# Designing a minibinder for a Rotaria alcohol dehydrogenase-like protein

The target was an alcohol dehydrogenase-like N-terminal domain-containing protein from Rotaria.

Target sequence: MASSEANERPRLISAMELVGAGGYDKLQIKKIPYREPNSDEVVIRVKFAGLNFADLMRRQGLYSPAPKFPYVPGFEASGVVEAIGSNVSQLAVGDRVIAFAGDGMWADLVTLSNDRCVKMPDNMSFEDGAALLVN

Starting minibinder: RRKSHSDRLVDFLRDAAPNSVRILKRRFEDGDSDNTASEDSEFRDDDGNVLLRVRVVATRDDDGNIDVRFFISFPPSSQ

This is the structural model for those sequences.
């Protein structure tokens, strides 16, 4: 588009960040840089991420591992593979997957190691896939 | 004075779950035969763009107990 000055911006993604120790008042919605996957990584377009505020509060008090702020919370999500690194053979673009990690799921795109993703059964909903660990 | 963006997000997150649970429980009380129902809430910026969605899913078991699960999602970035 000839008039679009947006072409000069780096690609950004939407995420919720925890920007300091505390409760809900430390959550902020941000645009943060897209991270290209390395050879062993994939990019998941998140359909749903699990949300459990009580669990979030308890983990802040535990200190292990101590978080570095800011970071994106979220332990589980379901979504669709959007990109794969050159060494990824067990997953393909378009696969429906469940992703598990210590953080990072509260975003529209997540870049993570392929070994933290599992293909979803064909008849599993994205909601059920995002709620396997909590609930 | 007007609430900050952060304060509005906190209020939204705190309120989305109880409001959706109330709506879903009323559906079950009105004789809805479905044992699963969901409700979506959206957090928007001042221009009306959706920044975050919360989905609440309620499931009623055979004993009448209601299990509630919460999910978030983000609209895709437009870059």
């Amino acid at each position: 588009m000839a008039s679009s000055e947006a072409n000069e911006r780096p690609r950004l993604i939407s995420a919720m960040e925890l920007v300091g120790a505390g409760g809900y008042d430390k959550l902020q919605i941000k645009k943060i840089p897209y991270r290209e996957p390395n050879s062993d990584e994939v990019v998941i377009r998140v359909k749903f991420a699990g949300l459990n505020f009580a669990d979030l509060m308890r983990r802040q008090g535990l200190y292990s591992p101590a978080p570095k702020f800011p970071y994106v919370p979220g332990f589980e999500a379901s979504g669709v593979v959007e990109a794969i690194g050159s060494n990824v053979s067990q997953l393909a673009v378009g696969d429906r997957v469940i992703a598990f990690a210590g953080d990072g799921m509260w975003a529209d795109l997540v870049t993570l190691s392929n070994d933290r993703c599992v293909k979803m059964p064909d008849n599993m909903s994205f909601e059920d896939g995002a709620a396997l660990l909590v609930n | 004075r007007r609430k900050s963006h952060s304060d509005r997000l906190v209020d939204f997150l705190r309120d989305a779950a109880p409001n959706s649970v109330r709506i879903l429980k009323r559906r079950f009380e009105d004789g809805d035969s479905d044992n699963t129902a969901s409700e979506d809430s959206e957090f928007r910026d001042d221009d009306g763009n959706v920044l975050l969605r919360v989905r609440v899913v309620a499931t009623r078991d055979d004993d009448g107990n209601i299990d509630v699960r919460f999910f978030i999602s983000f609209p895709p970035s437009s870059q």

All structures and binding outcomes described here were computed, not measured.

## The helix and the strands

The first variant combined L9F, L13Y and L51E. In the binder's helix, L9 had rested on target Q28 and I29, and L13 on target M16 and F53, while binder L51 only grazed target I29. Binding with these substitutions was predicted to worsen, so the starting design remained the template, the best design so far on which each variant was built. F9 now met target M16 and L51, and Y13 met target Y24, L51 and F53. The larger rings may have shifted the helix.

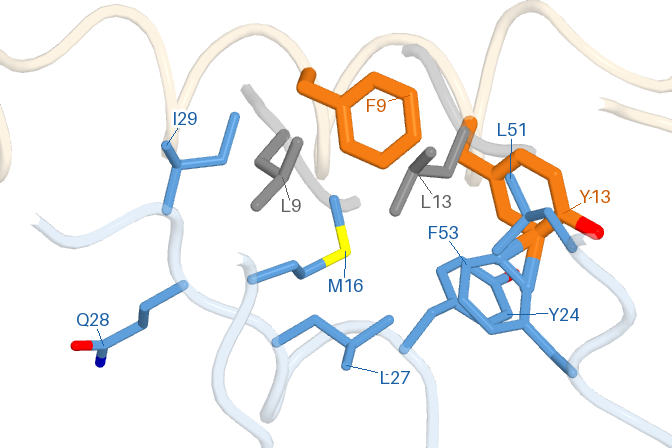
L13Y and L9F near target M16, Y24, I29 and L51, with old side chains gray, new ones orange and target residues blue. These views use one predicted model apiece and draw its polar contacts as dashes; some don't hold up in repeat predictions, and the text doesn't count them.

Next came L9H, V54F and I72T. Binder L9 lay against target Q28 and I29, and V54 against target L51. I72, in the third strand, touched target L51 and W106 and shared a backbone hydrogen bond with A49. The way I see it, this was a large loss for predicted binding. No reliable bound arrangement emerged, perhaps because two hydrophobic contacts had turned polar while another had grown bulky.

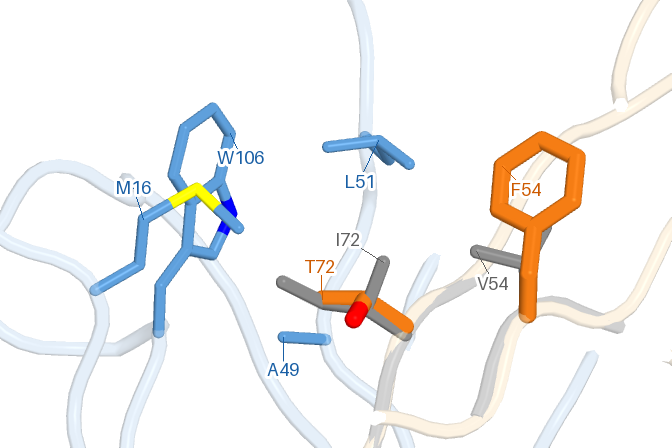
I72T and V54F beside target A49, L51 and W106.

## The tail and the strand contacts

S77R replaced a serine in the binder's tail that hydrogen-bonded to target D108 and to the backbone of target L12 and S14. The modeled complex suggested essentially unchanged binding, and the template was kept. R77 found no lasting partner, so the serine's bonds may have been worth little, as often happens where water competes for them.

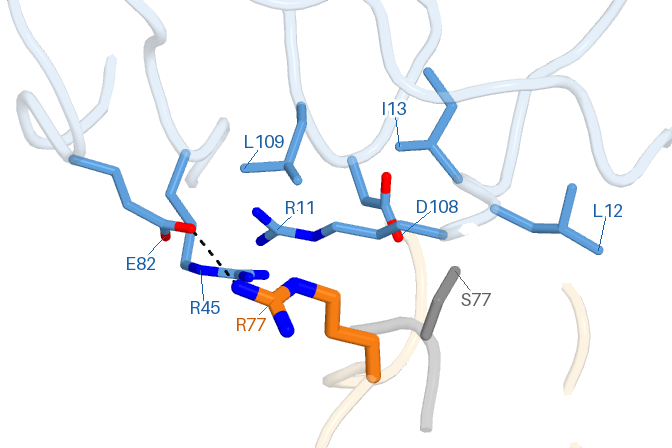
S77R near target L12, I13 and D108.

Another variant carried F43W, V54I and S73G, one in each binder strand. F43 had leaned on target I29 and V54 on target L51, while S73 scarcely reached target K47. Binding with this trio was predicted to worsen sharply, and the binder could not be placed with confidence. Crowding by the larger side chains or a strand loosened by glycine could be responsible.

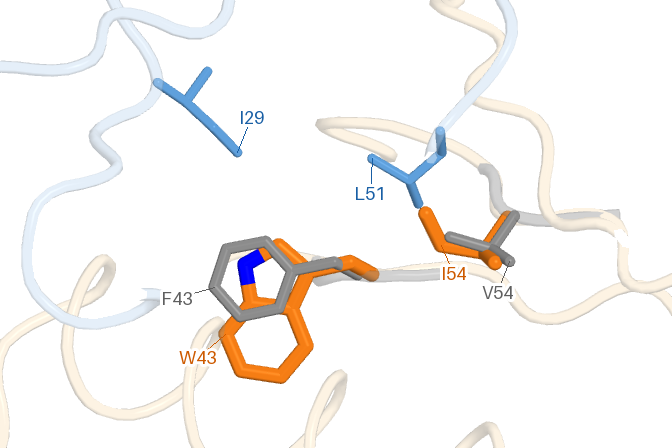
V54I and F43W with target I29 and L51.

L9A and R69N shortened the leucine lying on target Q28 and I29 and the arginine that formed a salt bridge with target D128 and touched N135. As I read it, the pair was a non-event for predicted binding, and it was not carried forward. A9 still reached target I29, N69 met target A131, and binder S6 gained contacts with target Q28 and I29. These may have offset what was lost.

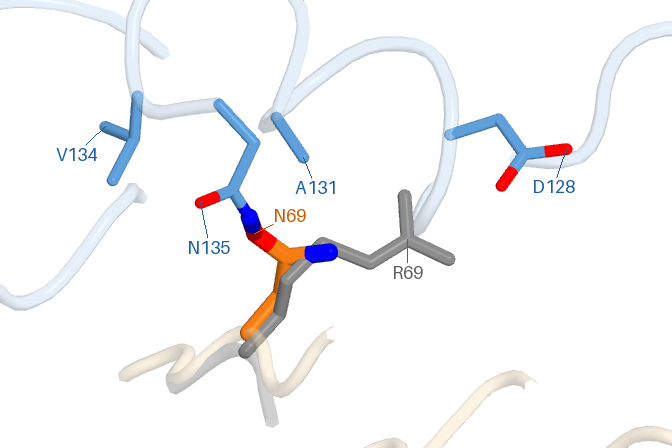
R69N beside target D128, A131 and N135.

Q79N trimmed the binder's terminal residue, which had only brushed target R11. The model suggested binding much like the template's, which stayed in place. N79 made a hydrogen bond to target R11 through its backbone, but a bond at a mobile chain end probably counts for little.

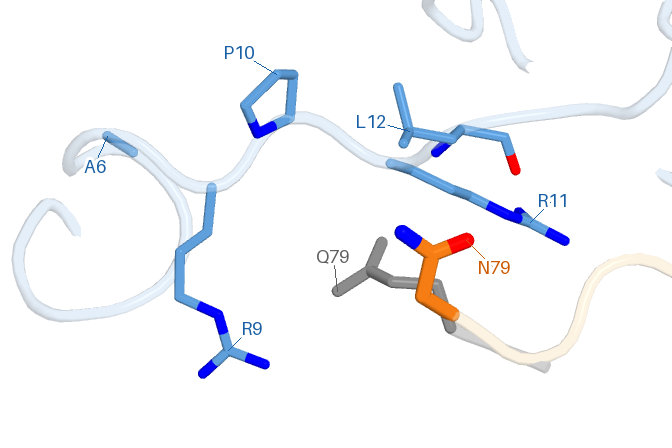
Q79N near target R9, R11 and L12.

## The third strand and the helix face

R14G, F71L and I72L came together. Binder R14 had rested on target Y24, and F71 on target F48, E127, A130 and A131. I72 touched target L51 and W106 while pairing with the backbone of A49. Binding with this set was predicted to improve, and it became the template.

G14 had no stable contact, L71 kept the old partners except A131, and L72 kept all of its own. Binder S73 now also touched target F48. The leucines may have let the strand settle more comfortably, though no single substitution can take the credit.

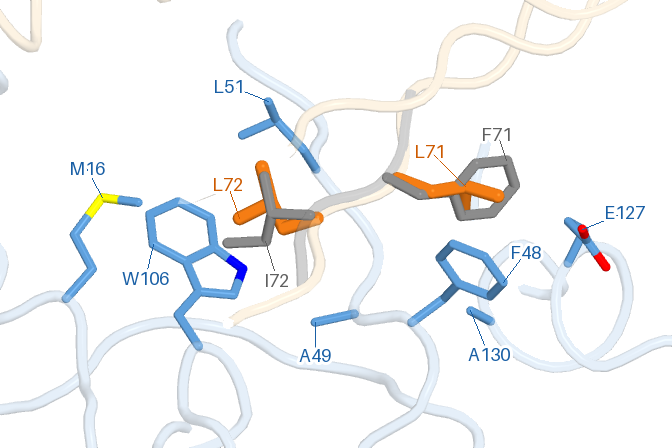
F71L and I72L among target F48, L51, W106, E127 and A130.

H5F, L9Y and L71K followed. Binder H5 touched target Q28 and hydrogen-bonded to the I29 backbone, L9 covered target L27 through I29, and L71 lay on target F48, E127 and A130. To my eye, this was a heavy loss for predicted binding. There was no dependable complex to inspect. Lysine may have been costly to bury beside target F48 despite the nearby E127, or the new rings may have crowded the helix face.

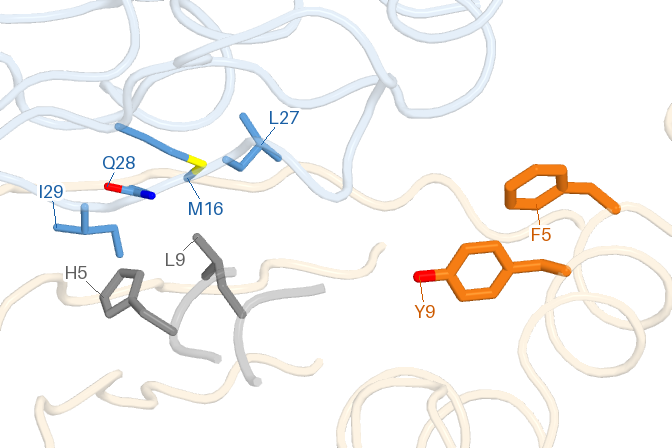
L9Y and H5F, laid onto the earlier design's pose, near target L27, Q28 and I29.

## The ends of the third strand

The next variant joined S6K, V10A and F74P. Binder S6 hydrogen-bonded to the backbone of target L27, and V10 touched target Y24 and D25. F74, just past the third strand, nestled among target A15, M16, W106, A107 and D108. The modeled complex suggested looser binding than the template's. K6 touched target Q28, A10 kept the valine's partners, and P74 reached only target V46 and D108. Losing the ring's broad packing seems the likeliest cause.

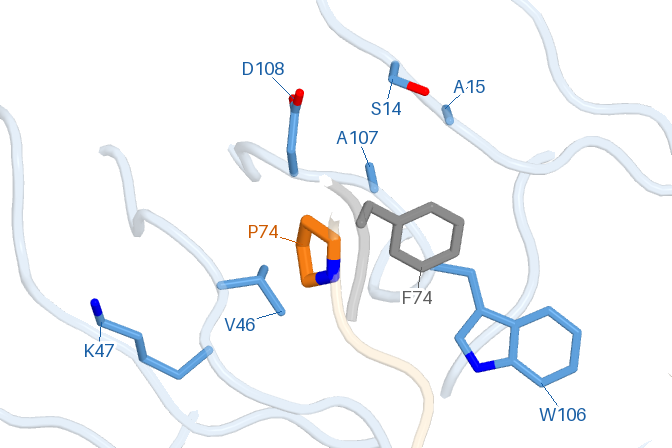
F74P near target A15, V46, W106 and D108.

R69V and P76I altered an arginine that, in this template, rested on target A131, and a proline that skimmed target R45 and D108. Binding with the pair was predicted to worsen greatly. V69 hardly met target L51 and N52, I76 hardly met target K47, and binder S77 let go of target I13 and S14. Since asparagine had been tolerated at 69, the missing charge alone is an unlikely explanation, and the proline's stiffness may have helped position the tail.

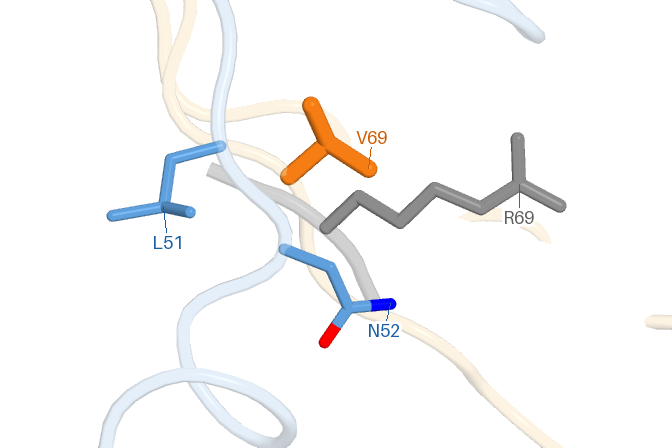
R69V near target L51 and N52, with the old binder laid onto the new pose.

L52K, L71P and P76E changed the leucine on target M16 and I29, the leucine on target F48, E127 and A130, and that same lightly engaged proline. I count this as a severe loss for predicted binding. The model found no convincing way to seat the binder. Proline tends to break strands, and lysine brought a charge to a greasy patch, so either could have done harm.

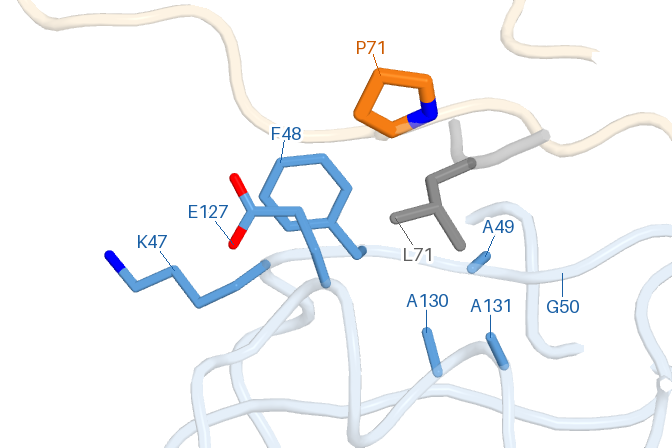
L71P beside target F48, A49, E127 and A130.

L71I and P75H revisited the leucine on target F48, E127 and A130, along with a proline at the fringe of target S14 and D108. The model pointed to much weaker binding, with no trustworthy placement. Isoleucine branches closer to the backbone than leucine and might fit poorly here, but removing a tail proline is also a plausible cause.

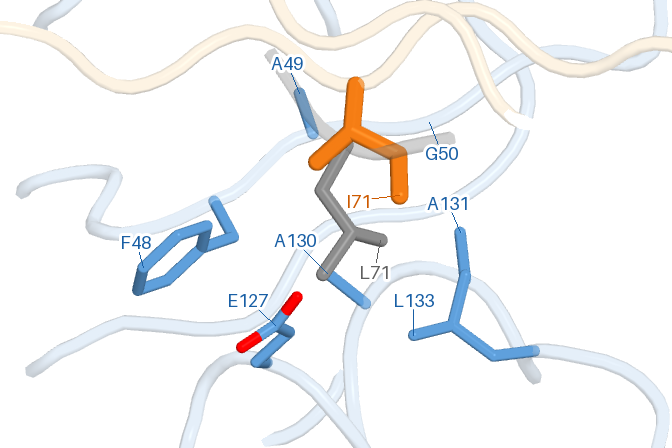
L71I among target F48, E127, A130 and A131.

## Packing along the helix and sheet

V10A was then tried alone, shrinking the helix residue that touched target Y24 and D25. Binding with V10A was predicted to improve, and it entered the template. A10 had the same partners, so the contacts do not explain the gain. The result does suggest that S6K or F74P had dragged down the earlier variant containing it.

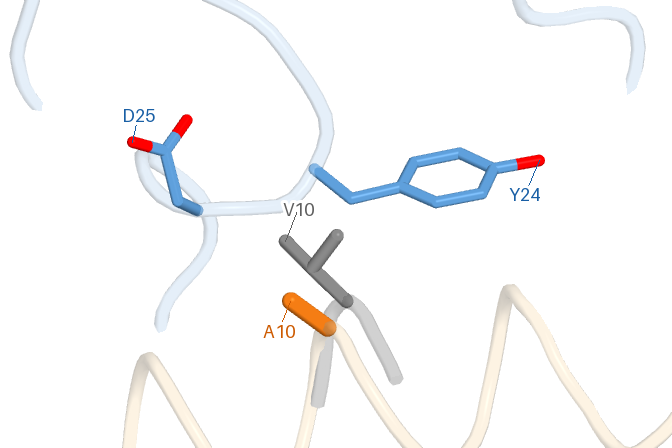
V10A beside target Y24 and D25.

L52V and F70N changed two strand residues. Binder L52 now touched only target I29, while F70 lay against target L51 and hydrogen-bonded to it backbone to backbone. The way I see it, the pair was a gain for predicted binding, and both were carried forward. V52 reached target M16 as well as I29, binder L13 also met M16, and N70 preserved the backbone bond and packing. Smaller side chains may have allowed a closer fit around target M16, even though binder H5 and S6 lost their hydrogen bonds to the target.

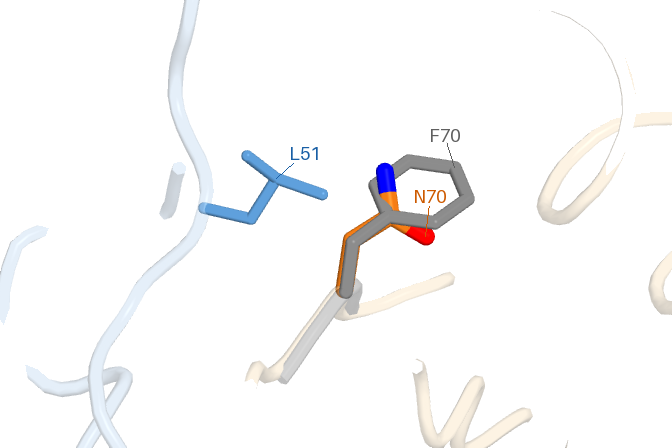
F70N next to target L51.

## Around target W106 and along the tail

N70F, L71F and L72A restored two phenylalanines and shortened their neighbor. Binder N70 had paired with target L51, L71 lay on target F48, E127 and A130, and L72 paired with target A49 while touching L51 and W106. The modeled complex suggested far looser binding. The backbone bonds survived and F71 added target A131, but A72 no longer reached target W106. Backbone pairing was apparently not enough, although the returning rings may share the blame with the alanine.

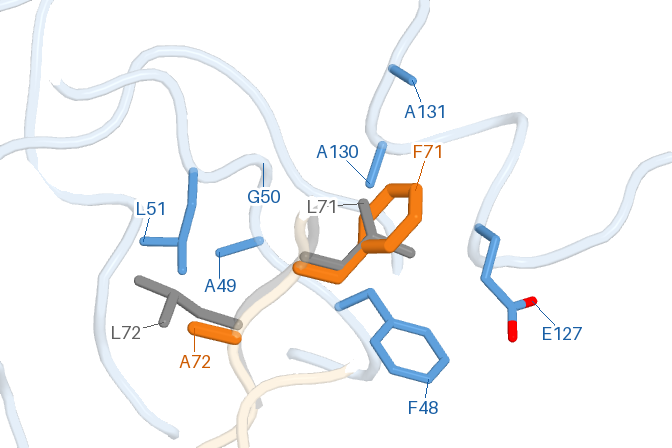
L71F and L72A near target F48, A49, L51 and A131.

L9F and F74Y enlarged the leucine on target L27 through I29 and added a hydroxyl to the ring among target A15, M16 and W106 through D108. Binding with these two was predicted to fall steeply. F9 added target M16. Y74 hydrogen-bonded to the backbone of target W106 but left A15 and M16, and binder S77 lost its bonds to target D108. The hydroxyl may have pulled the ring out of place, or bulk at position 9 may have disturbed the fit.

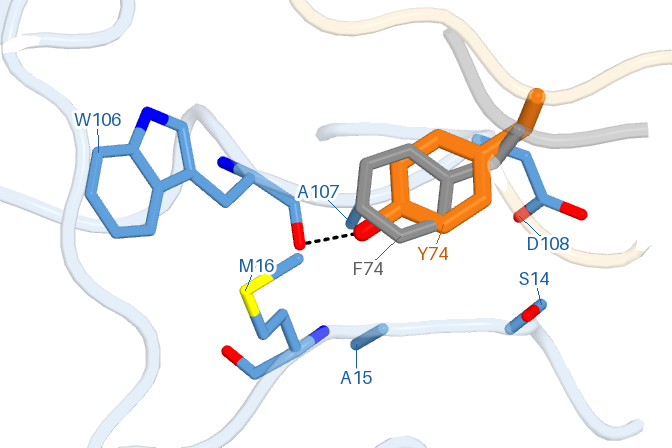
F74Y among target S14, A15, M16, W106 and D108.

Q79N was tried on the current template, where the glutamine had no persistent partner. I read it as a non-event for predicted binding, and it was not kept. N79 rested on target R11, a contact probably too peripheral to matter.

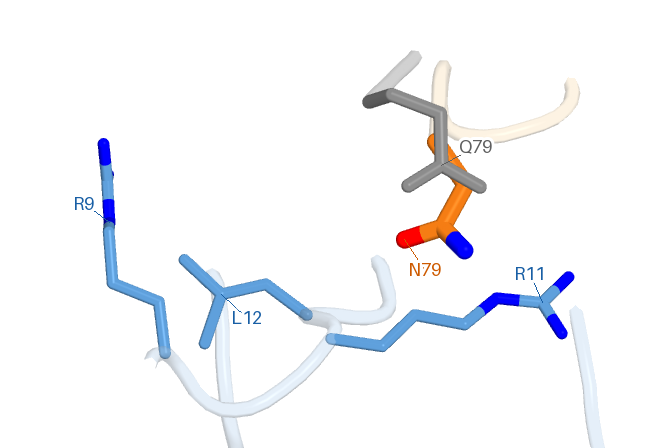
Q79N beside target R9, R11 and L12.

N70F and L72I put the starting residues back at the positions that paired with target L51 and A49 and lay against L51 and W106. The model suggested weaker binding than the template's. Both kept their partners, and I72 even added packing on target A49, so the contacts offer no explanation. The outcome supported the pairing of N70 with L72 without separating their contributions.

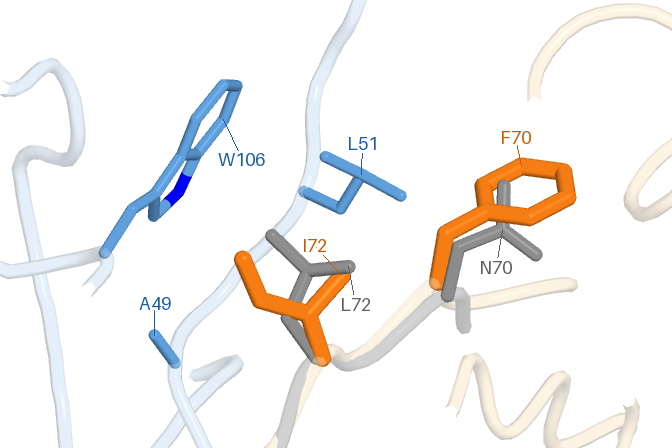
L72I and N70F with target A49, L51 and W106.

S6T and L72P changed a serine loosely neighboring target D25, L27 and Q28, and the leucine that bonded to target A49 and touched L51 and W106. Binding with the pair was predicted to worsen drastically, and no credible complex formed. Proline lacks a backbone amide hydrogen and distorts strands, so it probably disrupted the pairing with target A49.

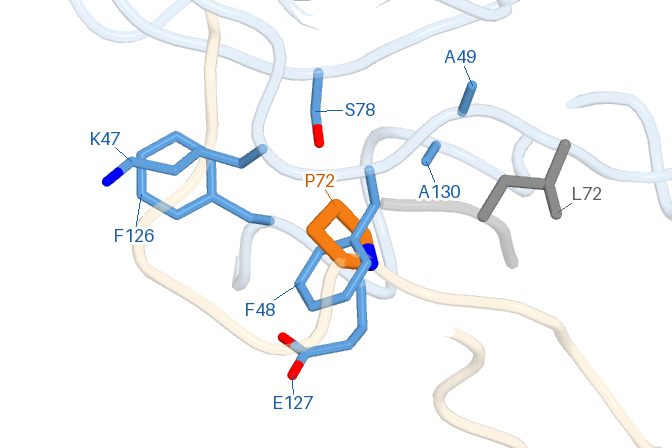
L72P, laid onto the earlier design's pose, near target K47, F48 and A49.

## The whole interface

The best design carried V10A, R14G, L52V, F70N, F71L and I72L. Its predicted binding was far better than the starting design's, and its interface was modeled with confidence.

Final sequence: RRKSHSDRLADFLGDAAPNSVRILKRRFEDGDSDNTASEDSEFRDDDGNVLVRVRVVATRDDDGNIDVRNLLSFPPSSQ

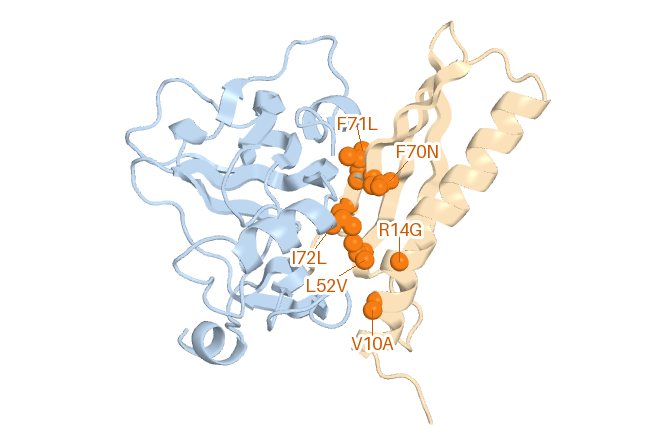
The final complex, with the target pale blue, the binder pale orange and side chains that differ from the start as orange spheres.

The predictions favor a binder strand that pairs with the backbone of target L51 and A49 through positions 70 and 72. Asparagine served at 70, where no ring was needed. Leucines did best at 71, against target F48, E127 and A130, and at 72, against target L51 and W106. Just beyond, they favor phenylalanine at 74, between target M16 and W106.

Elsewhere they favor modest nonpolar side chains: leucine or alanine at 9 against target I29, alanine at 10 against target Y24 and D25, and valine at 52 against target M16 and I29. Binder R55 and R69 formed salt bridges with target E127 and D128, although R55 was never varied and R69 appeared replaceable by asparagine. The substitutions tried at 77 and 79 made little difference.

Most substitutions came in groups, so the warnings are inferences. The predictions argue against rings at binder position 9, lysine at 52 or 71, proline at 71, 72 or 74, a side chain at 72 too short to reach target W106, and removal of the tail prolines at 75 and 76.